# Side-chain swaps in a nanobody against a grass proteinase inhibitor

A site built mostly from loops, with nonpolar side chains lying among charged ones, poses a double problem: a binder must cover the greasy groups without depriving the charges of water or a partner. The target here, a proteinase inhibitor from the grass family (Poaceae), presents such a site to a nanobody.

Target sequence: MSGWACNSLGGQCYGKLMWPELLGRKGKEAKDVIEKERADTTVFCVPRDAIVTDDYCCNRVRIYVDGNANGDCGNAKVIAVPKVG

Starting nanobody: AVQLQASGGGFVQPGGSLRLSCAASGFTSSIKAMGWFRQAPGKEREFVSYIETGNDITYYEDSVKGRFTISRDNSKNTVYLQMNSLRAEDTATYYCAAEVYPRSSGLKIARIYWGQGTQVTVSS

The two are predicted to dock like this:
């Protein structure tokens, strides 16, 4: 989603910060859960080998998936514990 | 070789307690988090508990909150799961997991390593 801006909050994010329960689930399912639980975040679907920015954002959750990361995260398997950052 | 050795499973009556341990060896990169997942027959693997190594923040699946406690011994790369007030629905194979950062710059995905599991059976 364009128009998003990082909110670092001085490195102190609050609320739920990680979703170990979503490891191995479908990317679409994981995205839906995170958006429901942390509506203040923007969820990005990211392929395994993506090079991403080296910043820390309290309003971002990256979901790493194995395979094609289409717009809804698709049926690709979540391959890392999703985290705020 | 990277290894996660889980132990402490067994047979216990409802209301009983068990303590699981998981020792990590052979890791060359920093372990970022460790935790426990479980899988009952005919069910998918589910999250139980997780602990971040840098800040010791803990996470629990709702049904185990107040009954299970995760802790770790940083000097030994070992995580523990103290399981109290055990119930029949806690019966499962418990798997230790370790989350490690890749050594490559630019890649930010953490890799998950799994142990072989230890059986916990709760039955009267």
């Amino acid at each position: 989603m364009s128009g998003w801006a990082c909110n670092s909050l001085g490195g102190q994010c609050y609320g739920k910060l990680m979703w170990p329960e979503l490891l191995g689930r479908k990317g679409k399912e994981a995205k839906d859960v995170i958006e429901k639980e942390r509506a203040d975040t923007t969820v990005f679907c990211v392929p395994r080998d993506a090079i991403v920015t080296d910043d820390y954002c309290c309003n971002r959750v990256r979901i790493y998936v194995d395979g094609n990361a289409n717009g809804d995260c698709g049926n690709a398997k979540v391959i890392a514990v999703p985290k705020v950052g | 070789a990277v290894q996660l050795q889980a132990s402490g499973g067994g047979f216990v009556q409802p209301g009983g307690s068990l303590r699981l341990s998981c020792a990590a060896s052979g890791f060359t990169s920093s372990i970022k988090a460790m935790g426990w997942f479980r899988q009952a027959p005919g069910k998918e693997r589910e999250f139980v508990s997780y602990i971040e190594t840098g800040n010791d923040i803990t996470y629990y699946e709702d049904s185990v909150k107040g009954r299970f406690t995760i802790s770790r011994d940083n000097s030994k790369n070992t995580v523990y799961l103290q399981m109290n007030s055990l119930r029949a629905e806690d019966t499962a194979t418990y798997y230790c997991a370790a989350e490690v950062y890749p050594r490559s710059s630019g890649l930010k995905i953490a890799r998950i390593y799994w142990g072989q599991g230890t059986q916990v059976t709760v039955s009267s």

All structures and binding effects come from computation rather than experiment. Numbering is sequential along each chain, not by an antibody scheme, and CDR1 to CDR3 are the nanobody's variable loops. Each trial makes swaps in the parent, the best nanobody so far.

## Trial 1: tyrosine 59 to aspartate, glutamate 99 to glutamine

The binder's Tyr59, in CDR2, rests against target Met18, while Glu99, in CDR3, forms a salt bridge with target Lys83. With aspartate and glutamine in their places, predicted binding is far weaker than in the parent. No reliable pose emerges. Lost packing, lost charge pairing or both may be responsible.

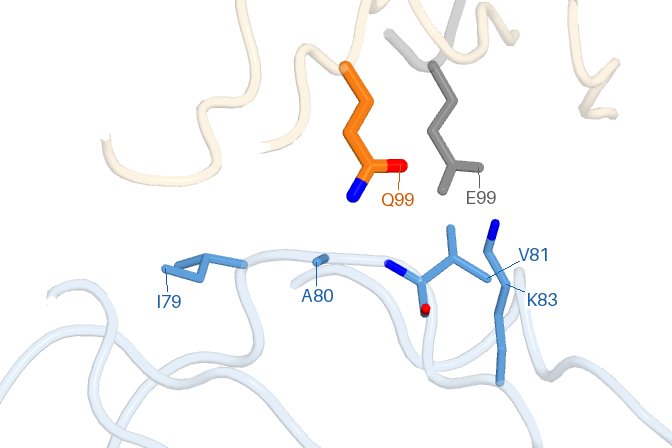
Glutamate 99 to glutamine beside target Val81 and Lys83, with the old side chain gray, the new one orange and target residues blue. In every panel, a dashed line is a polar contact in that particular model; a bond that most other predictions lack is treated as absent in the text.

## Trial 2: alanine 33 to methionine, isoleucine 112 to serine

Binder Ala33, in CDR1, has no steady target contact, and Ile112, in CDR3, lies against target Leu23. The methionine and serine pair is classed as strongly reducing predicted affinity. The binding arrangement becomes uncertain, and this trial cannot separate the added bulk at one position from the lost bulk at the other.

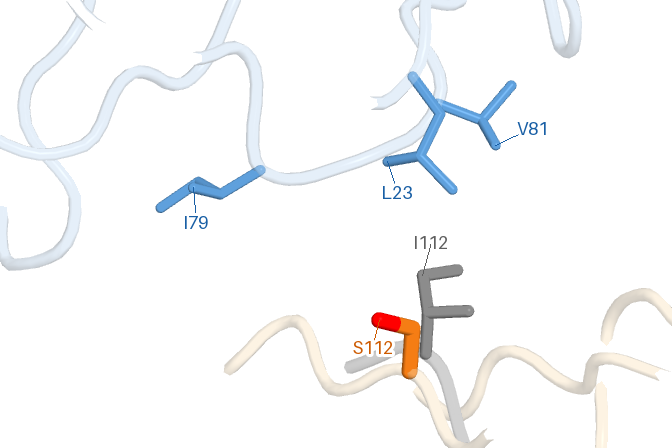
Isoleucine 112 to serine, laid onto the parent's pose near target Leu23, Ile79 and Val81.

## Trial 3: tyrosine 101 to valine

Tyr101, in CDR3, makes no lasting contact with the target. When it becomes valine, predicted binding goes up, and the variant becomes the parent. Valine has no steady partner either, so contacts do not explain the gain.

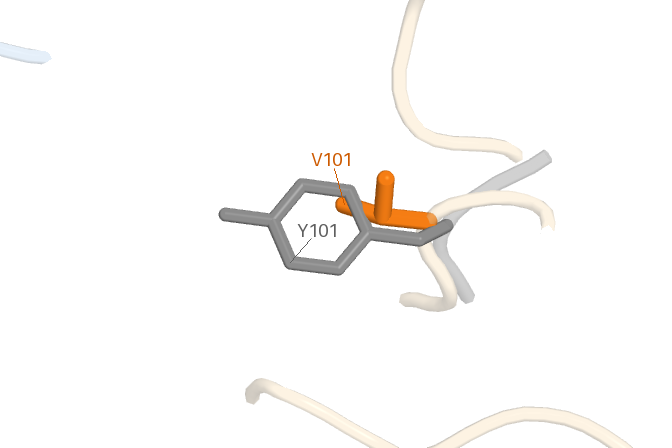
Tyrosine 101 to valine, with no target residue close enough to draw.

## Trial 4: alanine 33 to methionine

Binder Ala33, still without a steady partner, now changes alone. The binder bearing methionine is predicted to stick far worse than the parent. It cannot be placed with confidence, perhaps because there is too little room here for a long side chain.

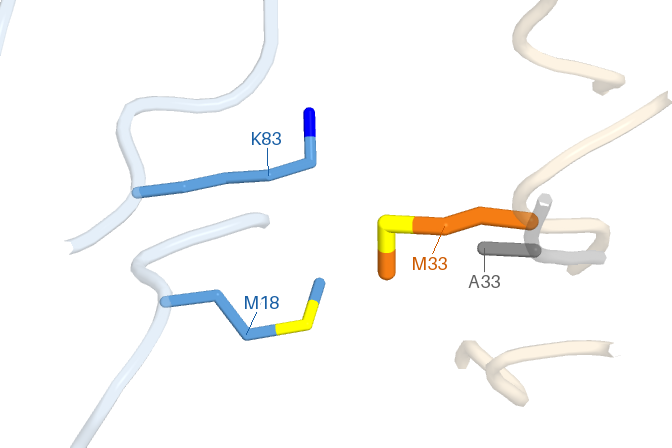
Alanine 33 to methionine near target Met18 and Lys83.

## Trial 5: alanine 33 to methionine, glutamate 99 to aspartate

The same methionine accompanies a shortening of binder Glu99, the partner of target Lys83. In this variant, the modelled association is far weaker than in the parent. No dependable complex results. Methionine alone suffices for such a loss, so little can be inferred about aspartate.

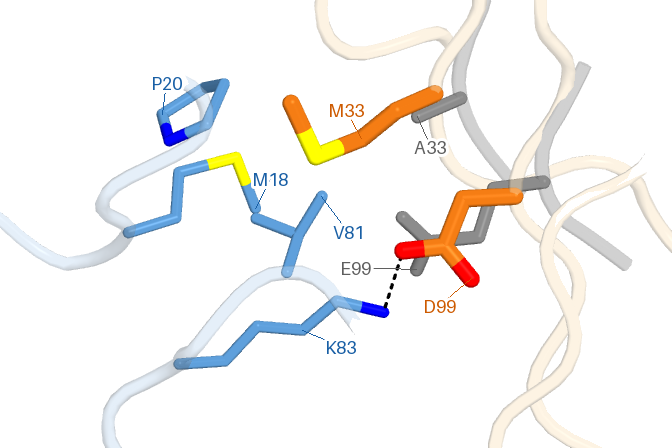
Glutamate 99 to aspartate and alanine 33 to methionine, with target Met18, Pro20, Val81 and Lys83.

## Trial 6: alanine 33 to methionine, isoleucine 112 to serine

This pair returns in the Val101 parent, where Ala33 lacks a steady contact and Ile112 only grazes target Val81. The prediction classes it as strongly affinity-reducing. The pose is again unresolved, so Val101 does not appear to offset these swaps.

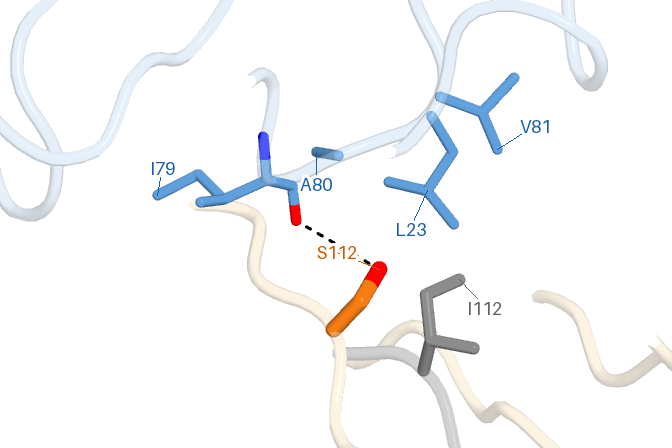
Isoleucine 112 to serine near target Leu23, Ile79, Ala80 and Val81.

## Trial 7: tyrosine 50 to methionine, leucine 107 to isoleucine

Tyr50, in CDR2, covers target Met18, Pro20 and Val81, while Leu107, in CDR3, brushes target Ala50. With methionine and isoleucine, computed binding goes down sharply. No trustworthy contacts can be assigned. A flexible chain may cover this nonpolar patch less well than a flat ring, although the isoleucine could contribute.

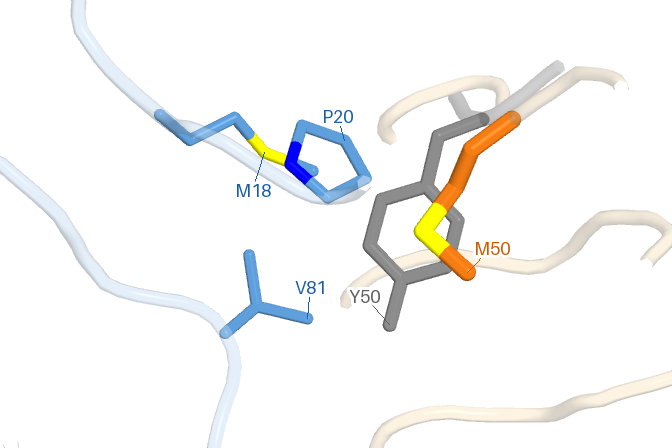
Tyrosine 50 to methionine beside target Met18, Pro20 and Val81.

## Trial 8: tyrosine 50 to phenylalanine, glutamate 99 to aspartate

Binder Tyr50, on that same patch, loses its hydroxyl, and the acid paired with target Lys83 shortens by one carbon. This binder is expected to stick about as well as the parent, which is retained.

Phe50 keeps only target Pro20, while Asp99 preserves the salt bridge and meets target Val81. Binder Ala33 gains contact with target Met18, and binder Ile109 loses target Ala80. A ring and an acid seem sufficient here, though opposing effects may cancel.

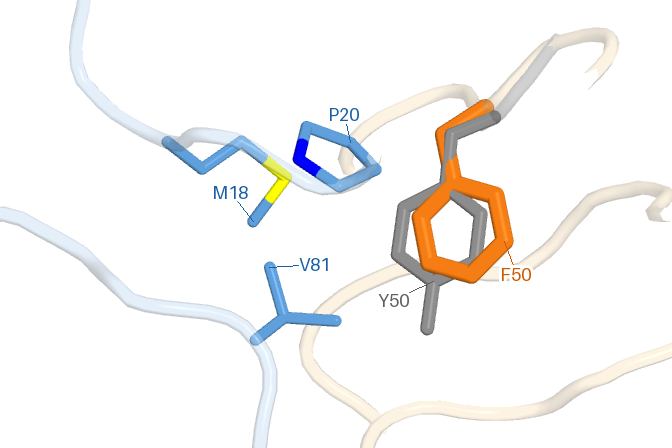
Tyrosine 50 to phenylalanine beside target Met18, Pro20 and Val81.

## Trial 9: tyrosine 50 to aspartate

A small acid replaces the binder's ring over target Met18, Pro20 and Val81. The predicted interaction is far weaker than in the parent. No convincing pose remains, probably because aspartate removes packing surface and brings a charge to a nonpolar patch.

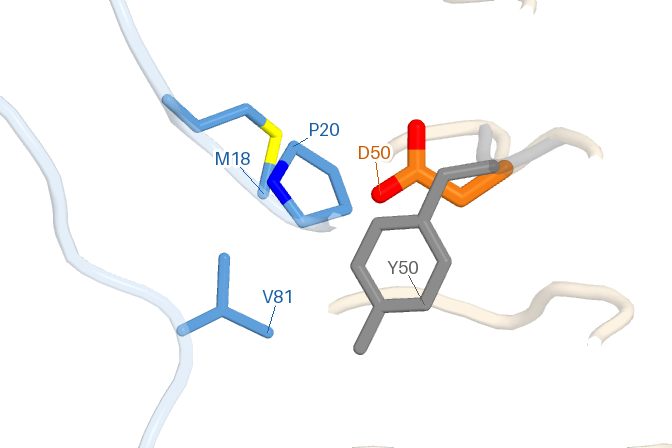
Tyrosine 50 to aspartate, laid onto the parent's pose beside target Met18, Pro20 and Val81.

## Trial 10: leucine 107 to glycine, isoleucine 109 to arginine

In CDR3, Leu107 skims target Ala50, and Ile109 nestles among target Arg48, Tyr64, Ile79 and Ala80. The glycine and arginine mutant is computed to be strongly affinity-reducing. Its placement is uncertain. Arginine may suit this partly nonpolar, partly positive niche poorly, or glycine may loosen the loop.

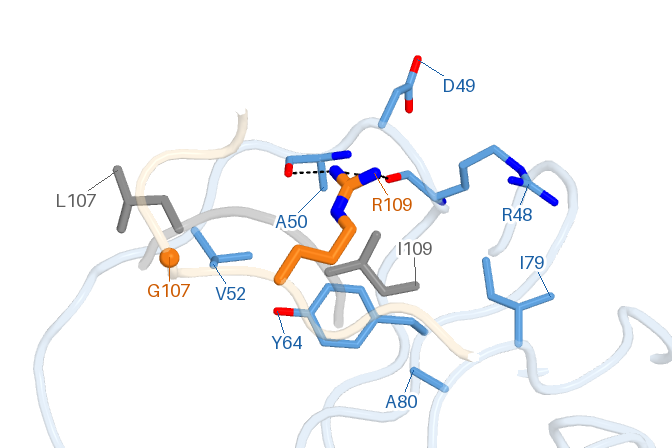
Isoleucine 109 to arginine and leucine 107 to glycine, with target residues including Arg48, Ala50, Tyr64 and Ile79.

## Trial 11: glutamate 99 to arginine

This swap reverses the binder charge that pairs with target Lys83. Predicted binding falls steeply relative to the parent. No reliable complex is found, consistent with attraction turning into repulsion, though arginine's size may also matter.

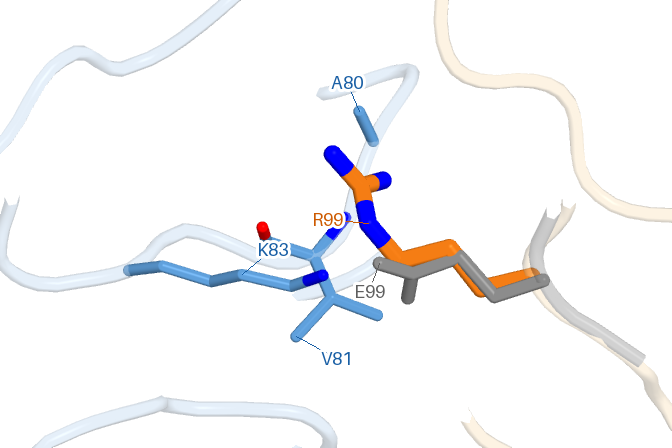
Glutamate 99 to arginine, laid onto the parent's pose near target Ala80, Val81 and Lys83.

## Trial 12: isoleucine 112 to serine

Binder Ile112, in slight contact with target Val81, now changes alone. The binder bearing serine is predicted to hold far worse than the parent, and its pose is unresolved. So slight a contact hardly explains the loss; isoleucine may instead support the shape of CDR3.

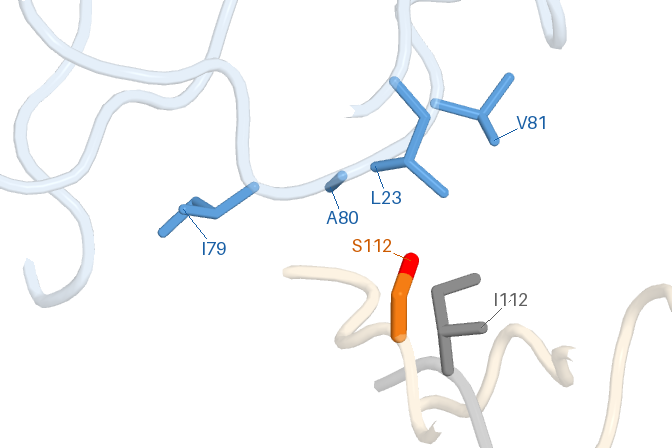
Isoleucine 112 to serine with target Leu23, Ile79, Ala80 and Val81.

## Trial 13: tyrosine 50 to methionine, leucine 107 to threonine

Methionine again replaces the ring on target Met18, Pro20 and Val81, while threonine replaces the leucine grazing target Ala50. Modelled binding is far weaker than in the parent, with no settled geometry. Suspicion falls on the methionine shared with trial 7, but neither trial isolates it.

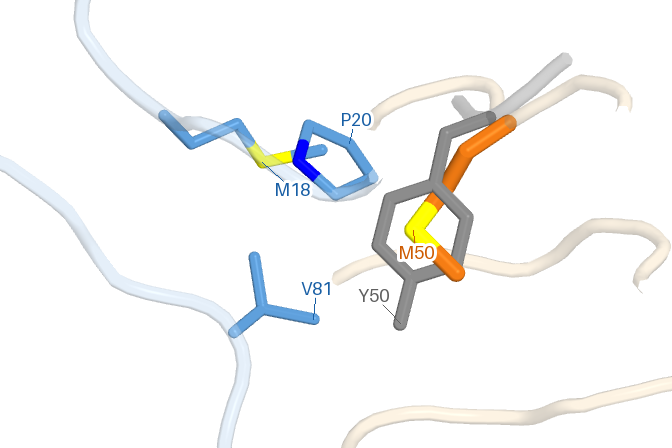
Tyrosine 50 to methionine with target Met18, Pro20 and Val81.

## Trial 14: glutamate 99 to aspartate, isoleucine 109 to leucine

Binder Glu99 pairs with target Lys83, and Ile109 sits against target Arg48, Tyr64, Ile79 and Ala80. Together, these conservative swaps are predicted to be affinity-enhancing, and both pass into the parent.

Asp99 keeps the salt bridge, whereas Leu109 merely brushes target Tyr64. Elsewhere, binder Ala33 meets target Met18, binder Tyr59 hydrogen-bonds to the backbone of that methionine, and binder Ala110 settles against target Tyr64. The gain may reflect this wider adjustment and cannot be credited to either swap alone.

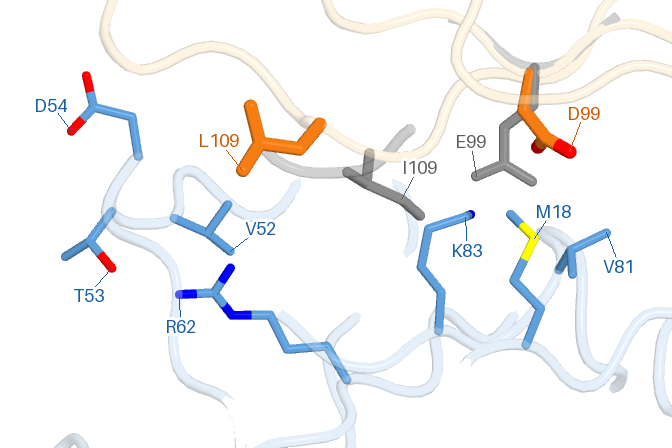
Isoleucine 109 to leucine and glutamate 99 to aspartate, with the old binder laid onto the new pose near target residues including Val52, Asp54 and Lys83.

## Trial 15: glycine 106 to alanine, leucine 107 to aspartate

In this parent's CDR3, Gly106 lightly touches target Ile51 and Val52, and Leu107 grazes the same valine. With alanine and aspartate, computed binding goes up, and both swaps are kept.

Neither new residue has a steady target contact, but the pose shifts. Binder Arg111 and the backbone of binder Leu109 now hydrogen-bond to target Arg48, binder Lys32 meets target Lys83, and binder Ala110 leaves target Tyr64. The benefit is probably indirect, arising from the repositioning.

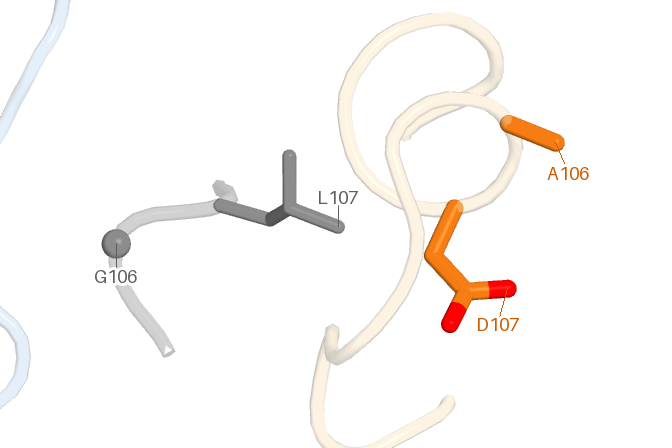
Leucine 107 to aspartate and glycine 106 to alanine, with the old binder laid onto the new pose and no target residue close enough to draw.

## Trial 16: alanine 33 to methionine

Binder Ala33 now lies directly against target Met18. With methionine there, the binder is expected to stick far worse than the parent. Once more no credible pose appears, as crowding would suggest.

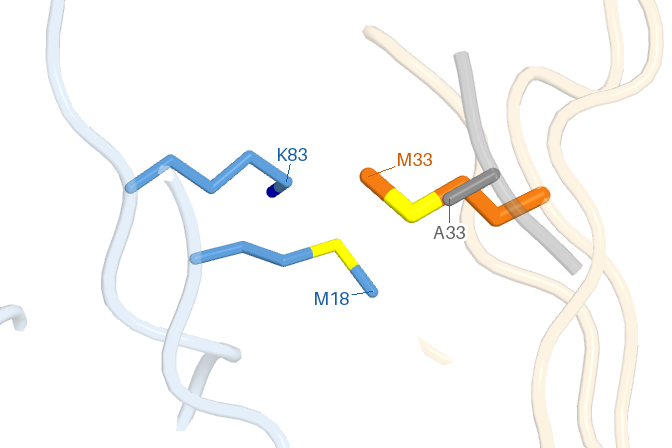
Alanine 33 to methionine with target Met18 and Lys83.

## The resulting design and what the target favors

The best design comes from trial 15 and carries Asp99, Val101, Ala106, Asp107 and Leu109. Its predicted binding is far better than that of the start, although its modelled interface is only moderately confident.

Final nanobody: AVQLQASGGGFVQPGGSLRLSCAASGFTSSIKAMGWFRQAPGKEREFVSYIETGNDITYYEDSVKGRFTISRDNSKNTVYLQMNSLRAEDTATYYCAADVVPRSSADKLARIYWGQGTQVTVSS

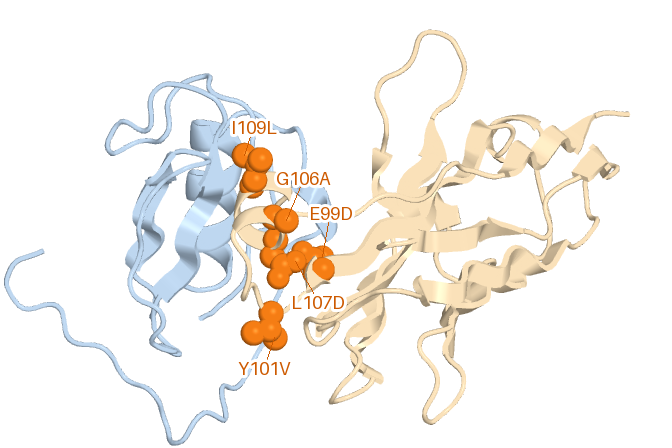
The final complex, with the target pale blue, the binder pale orange and side chains that differ from the start as orange spheres.

The predictions favor broad, largely aromatic cover of the target's exposed nonpolar groups. Binder Tyr50 and Tyr59 lie over target Met18 and Pro20, with binder Lys32, Ala33 and Glu52 also around that methionine. From the framework, Phe47 meets target Pro20 and Glu21, and Phe37 and Trp114 meet target Leu23, although these three are never varied. CDR3 supplies polar anchors: an acid of either length at 99 for target Lys83, and hydrogen bonds from Leu109 and Arg111 to target Arg48.

On the binder, the predictions also favor a small residue at 33, an aromatic ring at 50, valine over tyrosine at 101 and branched nonpolar residues at 109 and 112, along with Ala106 and Asp107 together. They disfavor methionine at 33, aspartate at 50, arginine at 99 and serine at 112. Methionine at 50, aspartate at 59, glutamine at 99 and arginine at 109 are also suspect, but only on the evidence of paired swaps.